# Substitutions in a nanobody against an Aquirhabdus glutaredoxin domain

A loop tryptophan, just ahead of a Cys-Gly-Tyr-Cys motif, is the landmark of this site on a glutaredoxin domain-containing protein from Aquirhabdus. The binder is a nanobody (VHH), numbered sequentially along its chain. All structures and binding effects here are inferred by computation, not observed.

Target sequence: MNRPSFSTVVLILLVSFGAYHWWNKQHAQTLIAQNDSTQDMDSVRANNAARQGREVIHLYTATWCGYCKHLKASLDASGAPYLDHDVENSVEGKRYAEENHISGVPVTVVGHETVDGLDVDRLQSVFYHAGYDVKGLEM

Starting binder: QVQLVESGGGLVQAGDSLRLSCAASGRTFSIDSMGWFRQAPGKERERVASIILIGDTTDYADSVKGRFTISRDNAKRTLYLQMNTLKPEDTAVYYCAALDISGNIYWGQGTQVTVSS

Computed backbone of the complex, before any changes:
């Protein structure tokens, strides 16, 4: 005897939500492992800065963000190392974006300082106090 | 601020073409990049195509390369997505997005595209 019931639909929905959350957990764990393996050069530079007692530059970016690309180019040209956290594709980028309810990119974090977007004066100040003379921040 | 309004969605057959439009208004002079995103029921929103306005640098998701083309008309403040050889898996709500030079992201309300077999 089949009972086409509210209870059967609820159980199907609960199983579906459980599978979705389980898949998201597995996918996130996979992205963590992949992210660790693909950040070798940026991670090496950031770890060297930390070993020298400097604050590490953290960028929260998106691939379609033109200013994010410009900011990274300016840091690269100035020899200032950083960790790039893609807010759409990396585990740390997604975590930060969700927990902090960010409304845009880039977000730059150095120590306790956070700079939203392209505030060139604040970025120059935060980078200078972290020991870097970064040029070309204006677009 | 910036307002984005999508249009051009609808119901089409597999293999058909469709062109989406996104009209931008407000303080559009400060836009740095624009893109098309889509979200199918039960899936996360994904980037379909994007353009960085300085240099007209375009990029596409692998699933749409060769079929979709992003373009814009600066005089009309309009972004386009030409979608050729449509497949049922292209069925989604399509969103226009813009990023300004301050880092703010603006989203349109979306337009439904449905591709039937």
């Amino acid at each position: 005897m089949n009972r086409p019931s509210f209870s059967t639909v609820v159980l199907i929905l609960l199983v579906s939500f459980g599978a979705y959350h389980w898949w998201n957990k597995q996918h996130a764990q996979t992205l963590i492992a992949q992210n660790d393996s693909t950040q070798d050069m940026d991670s090496v530079r950031a770890n060297n800065a930390a070993r020298q007692g400097r604050e590490v530059i953290h960028l929260y970016t998106a691939t379609w963000c033109g200013y994010c690309k410009h900011l990274k180019a300016s840091l690269d040209a100035s020899g200032a190392p950083y960790l790039d956290h893609d807010v759409e594709n990396s585990v740390e980028g997604k975590r930060y974006a969700e927990e902090n309810h960010i409304s845009g990119v880039p977000v730059t974090v150095v120590g306790h300082e956070t700079v939203d977007g392209l505030d060139v004066d604040r970025l120059q100040s935060v980078f200078y106090h972290a020991g870097y003379d970064v040029k070309g921040l204006e677009m | 601020q910036v307002q984005l309004v999508e249009s051009g969605g609808g119901l089409v057959q597999a293999g058909d073409s469709l062109r989406l439009s996104c009209a931008a208004s407000g303080r559009t002079f400060s836009i740095d990049s624009m893109g098309w995103f889509r979200q199918a029921p039960g899936k996360e929103r994904e980037r379909v195509a994007s353009i960085i306005l300085i240099g007209d640098t375009t990029d596409y998701a692998d699933s749409v390369k060769g079929r979709f083309t992003i373009s814009r008309d600066n005089a009309k403040r309009t972004l386009y997505l030409q979608m050729n050889t449509l497949k049922p898996e292209d069925t989604a709500v399509y969103y226009c997005a813009a990023l300004d030079i301050s880092g703010n992201i603006y989203w349109g309300q979306g337009t439904q595209v449905t591709v039937s077999s």

The tryptophan is target W64. Binder residues F37 and R47 (framework) and A97, L99 and I105 (CDR3) surround it, while S33 (CDR1) hydrogen-bonds to its backbone. Each candidate is built on the running best, initially the starting binder, and compared with it.

## L99R/I105T

In CDR3, L99 lies against target W64 and C65. I105 touches target W64 and G104 and forms a backbone hydrogen bond with target S103. With L99R/I105T, the predicted association deteriorates sharply. No reliable pose emerges, and both substitutions are dropped. Putting a charge and a hydroxyl beside the tryptophan probably spoils its nonpolar cover, though their effects cannot be separated.

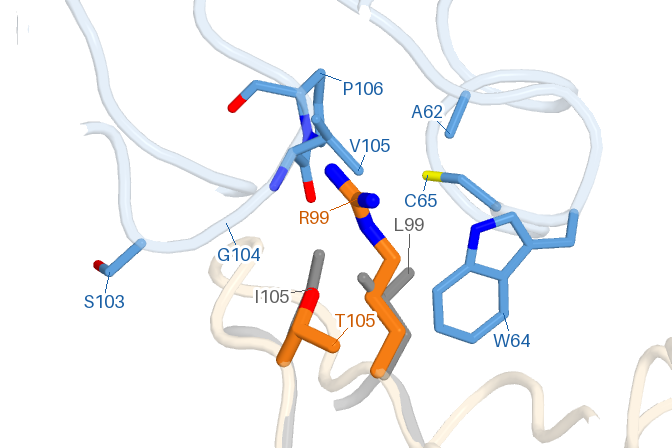
L99R/I105T overlaid on the earlier pose near target W64, C65 and G104, with old side chains gray, new ones orange and target residues blue. Only one of the repeated predictions is pictured each time, with dashes for its possible hydrogen bonds; the text follows the consensus of the predictions, so the two can differ.

## I52V

I52 in CDR2 rests on target G66. If I52V is introduced, binding is predicted to weaken. The placement becomes uncertain, and isoleucine stays. Glycine has no side chain to reach toward the binder, so valine, one carbon shorter, may fall short of it.

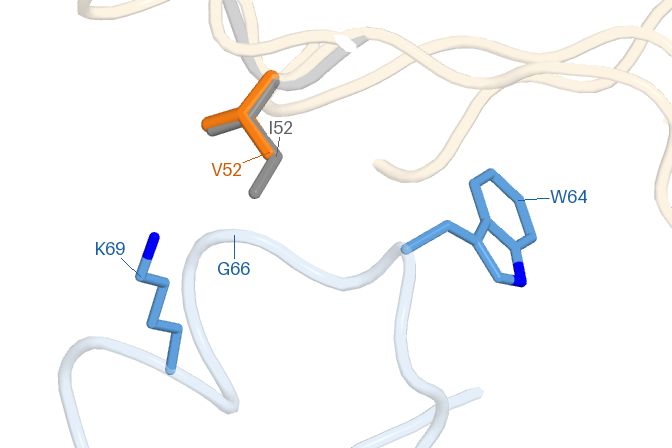
I52V overlaid on the earlier pose, with target W64, G66 and K69.

## I54Y/G103N

I54 in CDR2 has no lasting target contact, while G103 in CDR3 hydrogen-bonds to target V105, backbone to backbone. Adding I54Y/G103N should make binding much weaker, by prediction. The candidate has no dependable pose and is set aside. Position 103 is the likelier cause because it sits in the interface, but the pair alone cannot establish that.

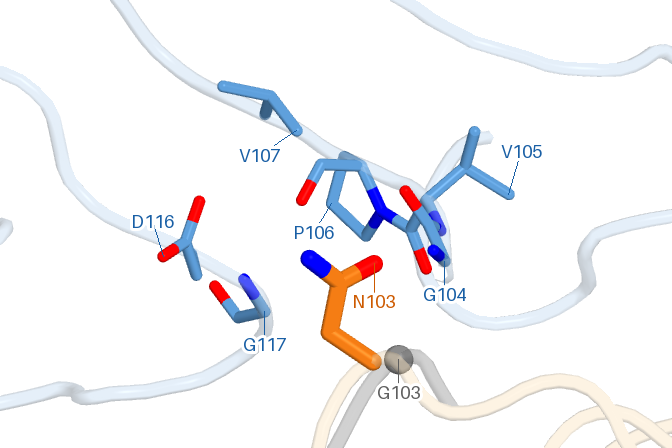
G103N overlaid on the earlier pose, with target G104, V105, P106 and D116.

## G103N

Here only G103, the backbone partner of target V105, changes. With G103N, the modelled association deteriorates greatly. Again the pose is unresolved, so asparagine suffices for a large loss without I54Y. Its polar amide may fit poorly beside the valine and disturb the close backbone approach. Glycine stays.

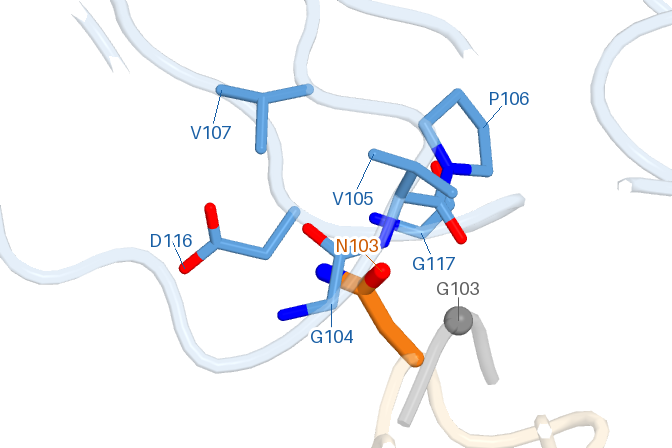
G103N beside target G104, V105, P106 and D116.

## G103S

Serine is a smaller replacement for the same glycine opposite target V105. If G103S is introduced, binding is expected to weaken. The loss is milder than with asparagine, but the pose is still uncertain and the candidate is dropped. Even a small polar group may be awkward to bury here.

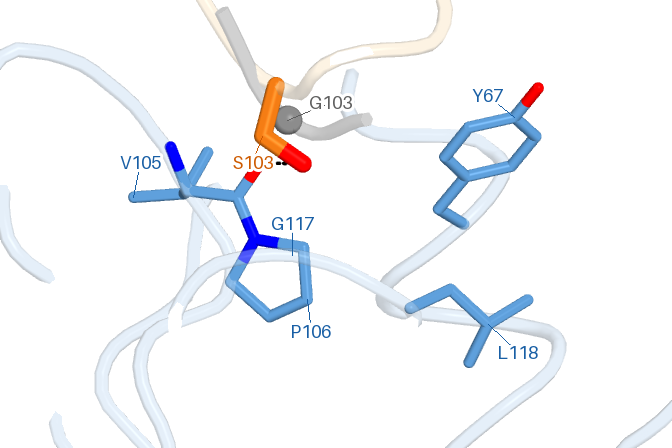
G103S beside target Y67, V105, P106 and G117.

## S33I/N104A

S33 hydrogen-bonds to the backbone of target W64, and N104 in CDR3 only grazes target S103 and G104. Adding S33I/N104A should make predicted binding weaker. No trustworthy pose results, and neither substitution is kept. Isoleucine lacks the serine hydroxyl, a plausible cause, although N104A may contribute.

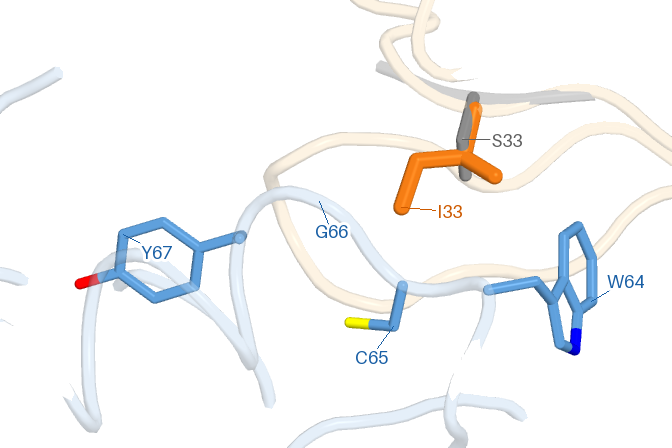
S33I overlaid on the earlier pose, with target W64, C65, G66 and Y67.

## D56G/L99I

D56 in CDR2 makes no consistent target contact, whereas L99 covers target W64 and C65. With D56G/L99I, the predicted association improves greatly, and this candidate becomes the running best.

G56 also stays clear of the target, and I99 touches the same residues as leucine, so the contacts do not explain the gain. Isoleucine's earlier branch point might fit more snugly, or glycine might relax the CDR2 turn. Neither substitution can be credited alone.

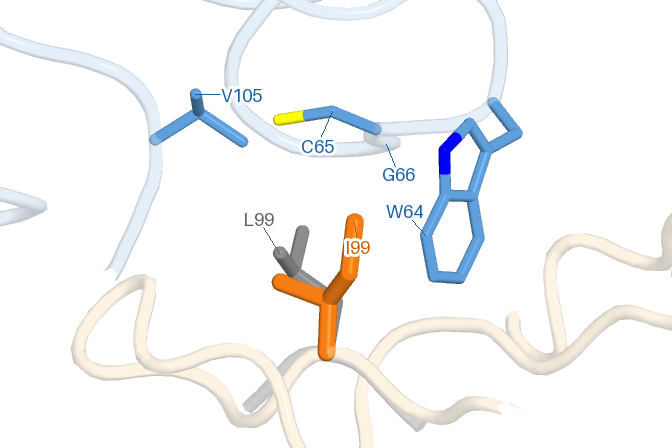
L99I beside target W64, C65, G66 and V105.

## S33N/I54V

In the running best, S33 both touches target W64 and hydrogen-bonds to its backbone, while I54 brushes target M139. If S33N/I54V is introduced, binding is predicted to weaken severely. The complex has no well-defined pose, and the pair is discarded. Asparagine can form hydrogen bonds but may be too long for serine's place. The share due to I54V is unknown.

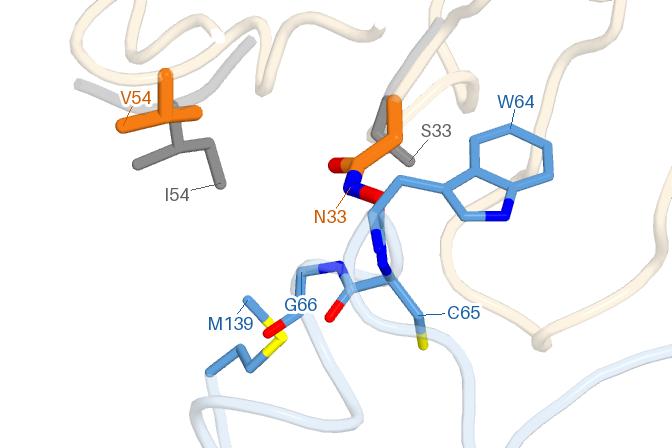
S33N/I54V with target W64, C65, G66 and M139.

## A97L

The methyl group of A97 in CDR3 sits against target W64. Adding A97L is expected to make binding much weaker. No convincing pose remains, and alanine is retained. Leucine is also nonpolar, so size is the likely problem: it may fill space that the tryptophan needs.

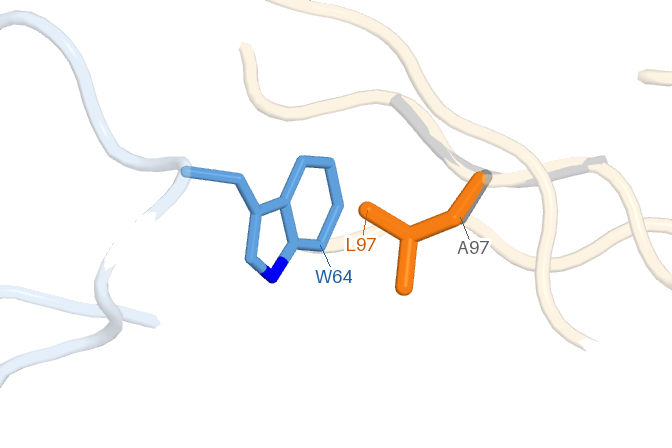
A97L overlaid on the earlier pose, with target W64.

## S33Y

This time S33, with its close contact and hydrogen bond to target W64, is replaced alone. With S33Y, the computed association deteriorates markedly. The placement is unreliable, and serine stays. Tyrosine carries its hydroxyl far out on a bulky ring, which probably crowds the loop. All three replacements at 33 are consistent with a need for a small hydrogen-bonding side chain.

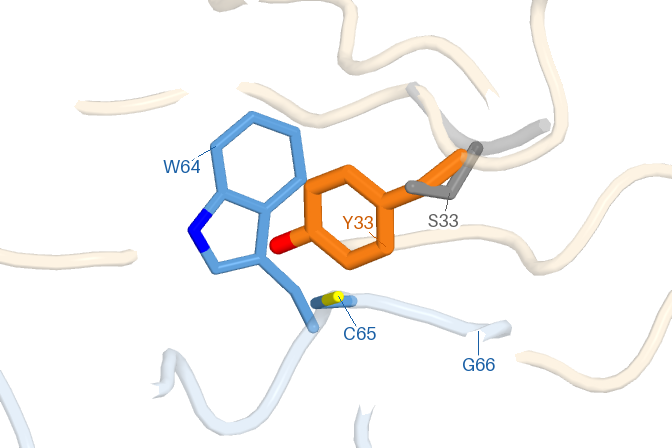
S33Y overlaid on the earlier pose, with target W64, C65 and G66.

## I99Y

I99 fits against target W64 and C65. If I99Y is introduced, modelled binding weakens greatly. The candidate finds no settled pose and is dropped. An aromatic ring might seem a natural partner for tryptophan, but this space probably suits something more compact.

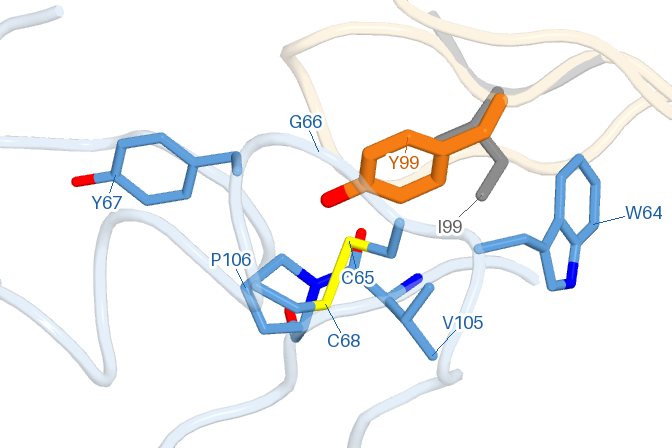
I99Y overlaid on the earlier pose, with target W64, C65, Y67 and V105.

## I99N

Asparagine offers a polar group of roughly similar size where I99 meets target W64 and C65. Adding I99N should make binding far weaker, according to the prediction.

N99 keeps target W64 but loses C65, and the pose shifts. Binder S30 and I101 gain backbone hydrogen bonds with target Y67 and L118 respectively, and binder R47 forms a salt bridge with target E88. Meanwhile binder E44 loses its salt bridge with target K94, and A97 leaves the tryptophan. The new polar contacts apparently cannot replace the nonpolar fit, and isoleucine stays.

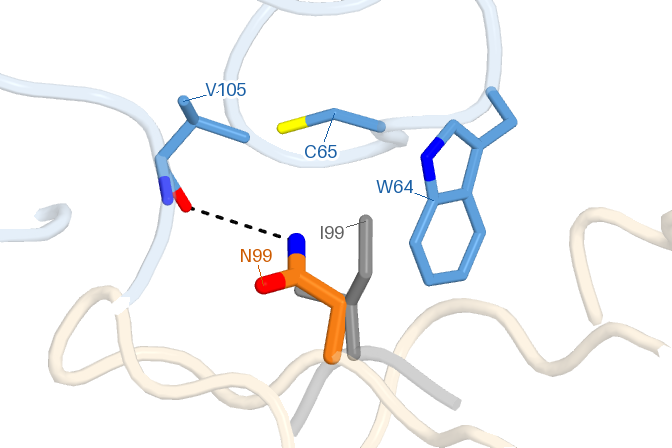
I99N beside target W64, C65 and V105.

## I99M

Methionine puts a longer, flexible nonpolar chain in place of I99 against target W64 and C65. With I99M, the predicted association deteriorates, though less than with tyrosine or asparagine.

M99 keeps both contacts and reaches target V105, and binder R47 pairs with target E88. However, binder D32 and I52 lose touch with target G66, and D32 loses its hydrogen bond to the target Y67 backbone. The extra length may hold CDR1 and CDR2 off the target, so I99 is retained.

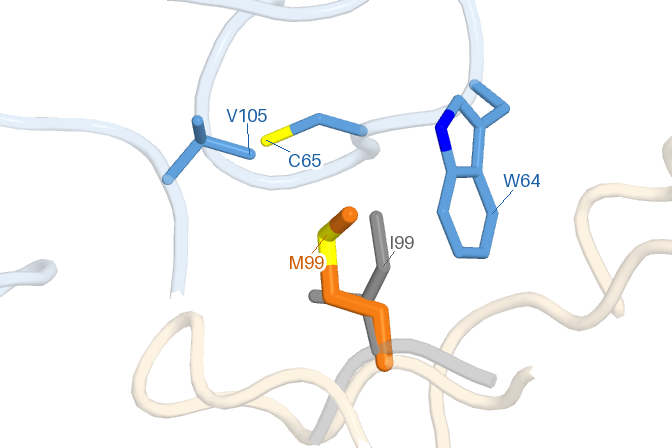
I99M beside target W64, C65 and V105.

## G103P

G103 still forms its backbone hydrogen bond with target V105. If G103P is introduced, binding is predicted to improve, and the candidate becomes the running best.

Proline has no backbone NH to donate, and the bond to target V105 disappears. Instead, P103 makes a backbone hydrogen bond to target S103 and nestles against target G104, V105, D116 and G117. Binder N104 also gains a hydrogen bond to target S103. Unlike asparagine and serine, tried on the starting binder, proline offers a nonpolar ring, which probably suits this surface and may stiffen CDR3.

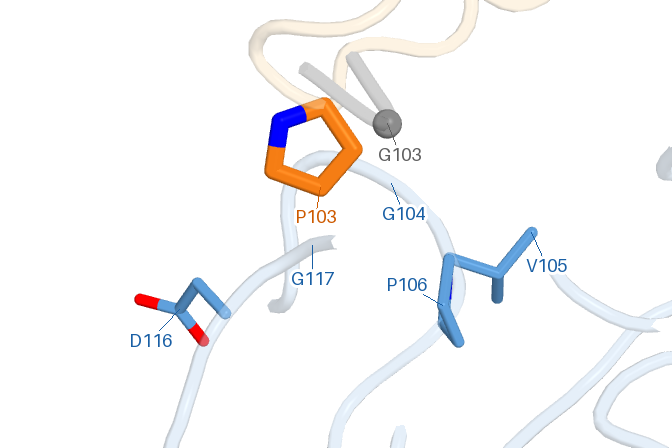
G103P beside target G104, V105, D116 and G117.

## A98M

A98 in CDR3 has only a glancing contact with target W64. Adding A98M should make modelled binding tighter, so it is carried forward. M98 remains just as marginal to the tryptophan, while binder F37 loses contact with target E88 and binder S50 with target W64. These contacts do not account for the gain. Methionine might support CDR3 from within the nanobody.

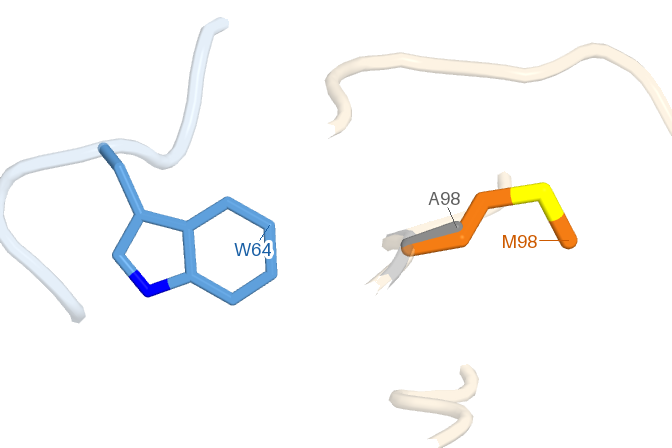
A98M near target W64.

## D32M/A97P

D32 in CDR1 touches target G66 and Y67 and hydrogen-bonds to their backbone, while A97 abuts target W64. With D32M/A97P, the expected association deteriorates sharply. No credible pose is found, and the running best stands. Methionine cannot reproduce the carboxylate's hydrogen bonds, and proline may distort the strand entering CDR3. Either could be responsible.

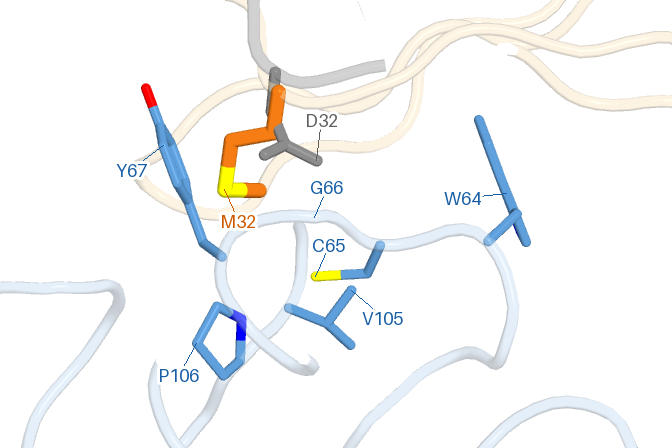
D32M overlaid on the earlier pose, with target W64, G66 and Y67.

## The final design and what the target favors

The best design carries D56G/A98M/L99I/G103P. It is predicted to bind far better than the starting binder, with a confidently modelled interface.

Final binder: QVQLVESGGGLVQAGDSLRLSCAASGRTFSIDSMGWFRQAPGKERERVASIILIGGTTDYADSVKGRFTISRDNAKRTLYLQMNTLKPEDTAVYYCAMIDISPNIYWGQGTQVTVSS

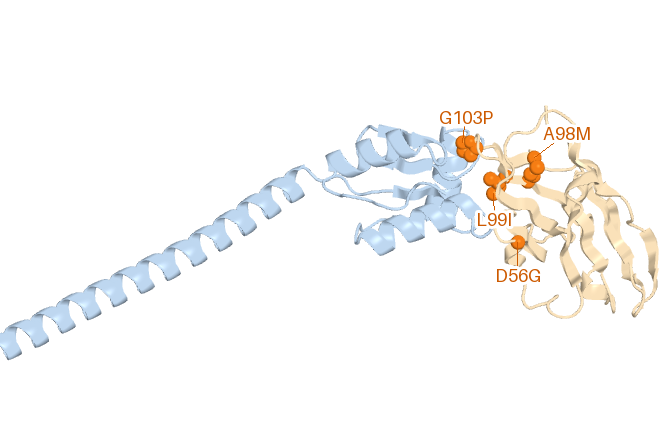
The final complex, with the target pale blue, the binder pale orange and side chains that differ from the start as orange spheres.

The predictions favor a close-fitting enclosure for target W64, formed by binder S33, F37, R47, A97, I99 and I105. Position 33 appears to need a small hydroxyl side chain, 97 a small nonpolar one, and 99 a compact, branched hydrocarbon that also covers target C65.

On one flank, the favored arrangement has binder D32 hydrogen-bonding to the backbone of target G66 and Y67, I52 reaching target G66 and K69, and I101 against target Y67. On the other, proline at binder 103 lies across target G104, V105, D116 and G117, with binder P103, N104 and I105 hydrogen-bonding to target S103. Binder E44 adds a salt bridge with target K94. G56 and M98 are worth keeping, though their roles are unexplained.

The predictions disfavor extra bulk at binder 33 and 97, polar, aromatic or longer side chains at 99, shortening I52, and asparagine or serine at 103. Around this tryptophan, shape appears to matter more than gaining extra contacts.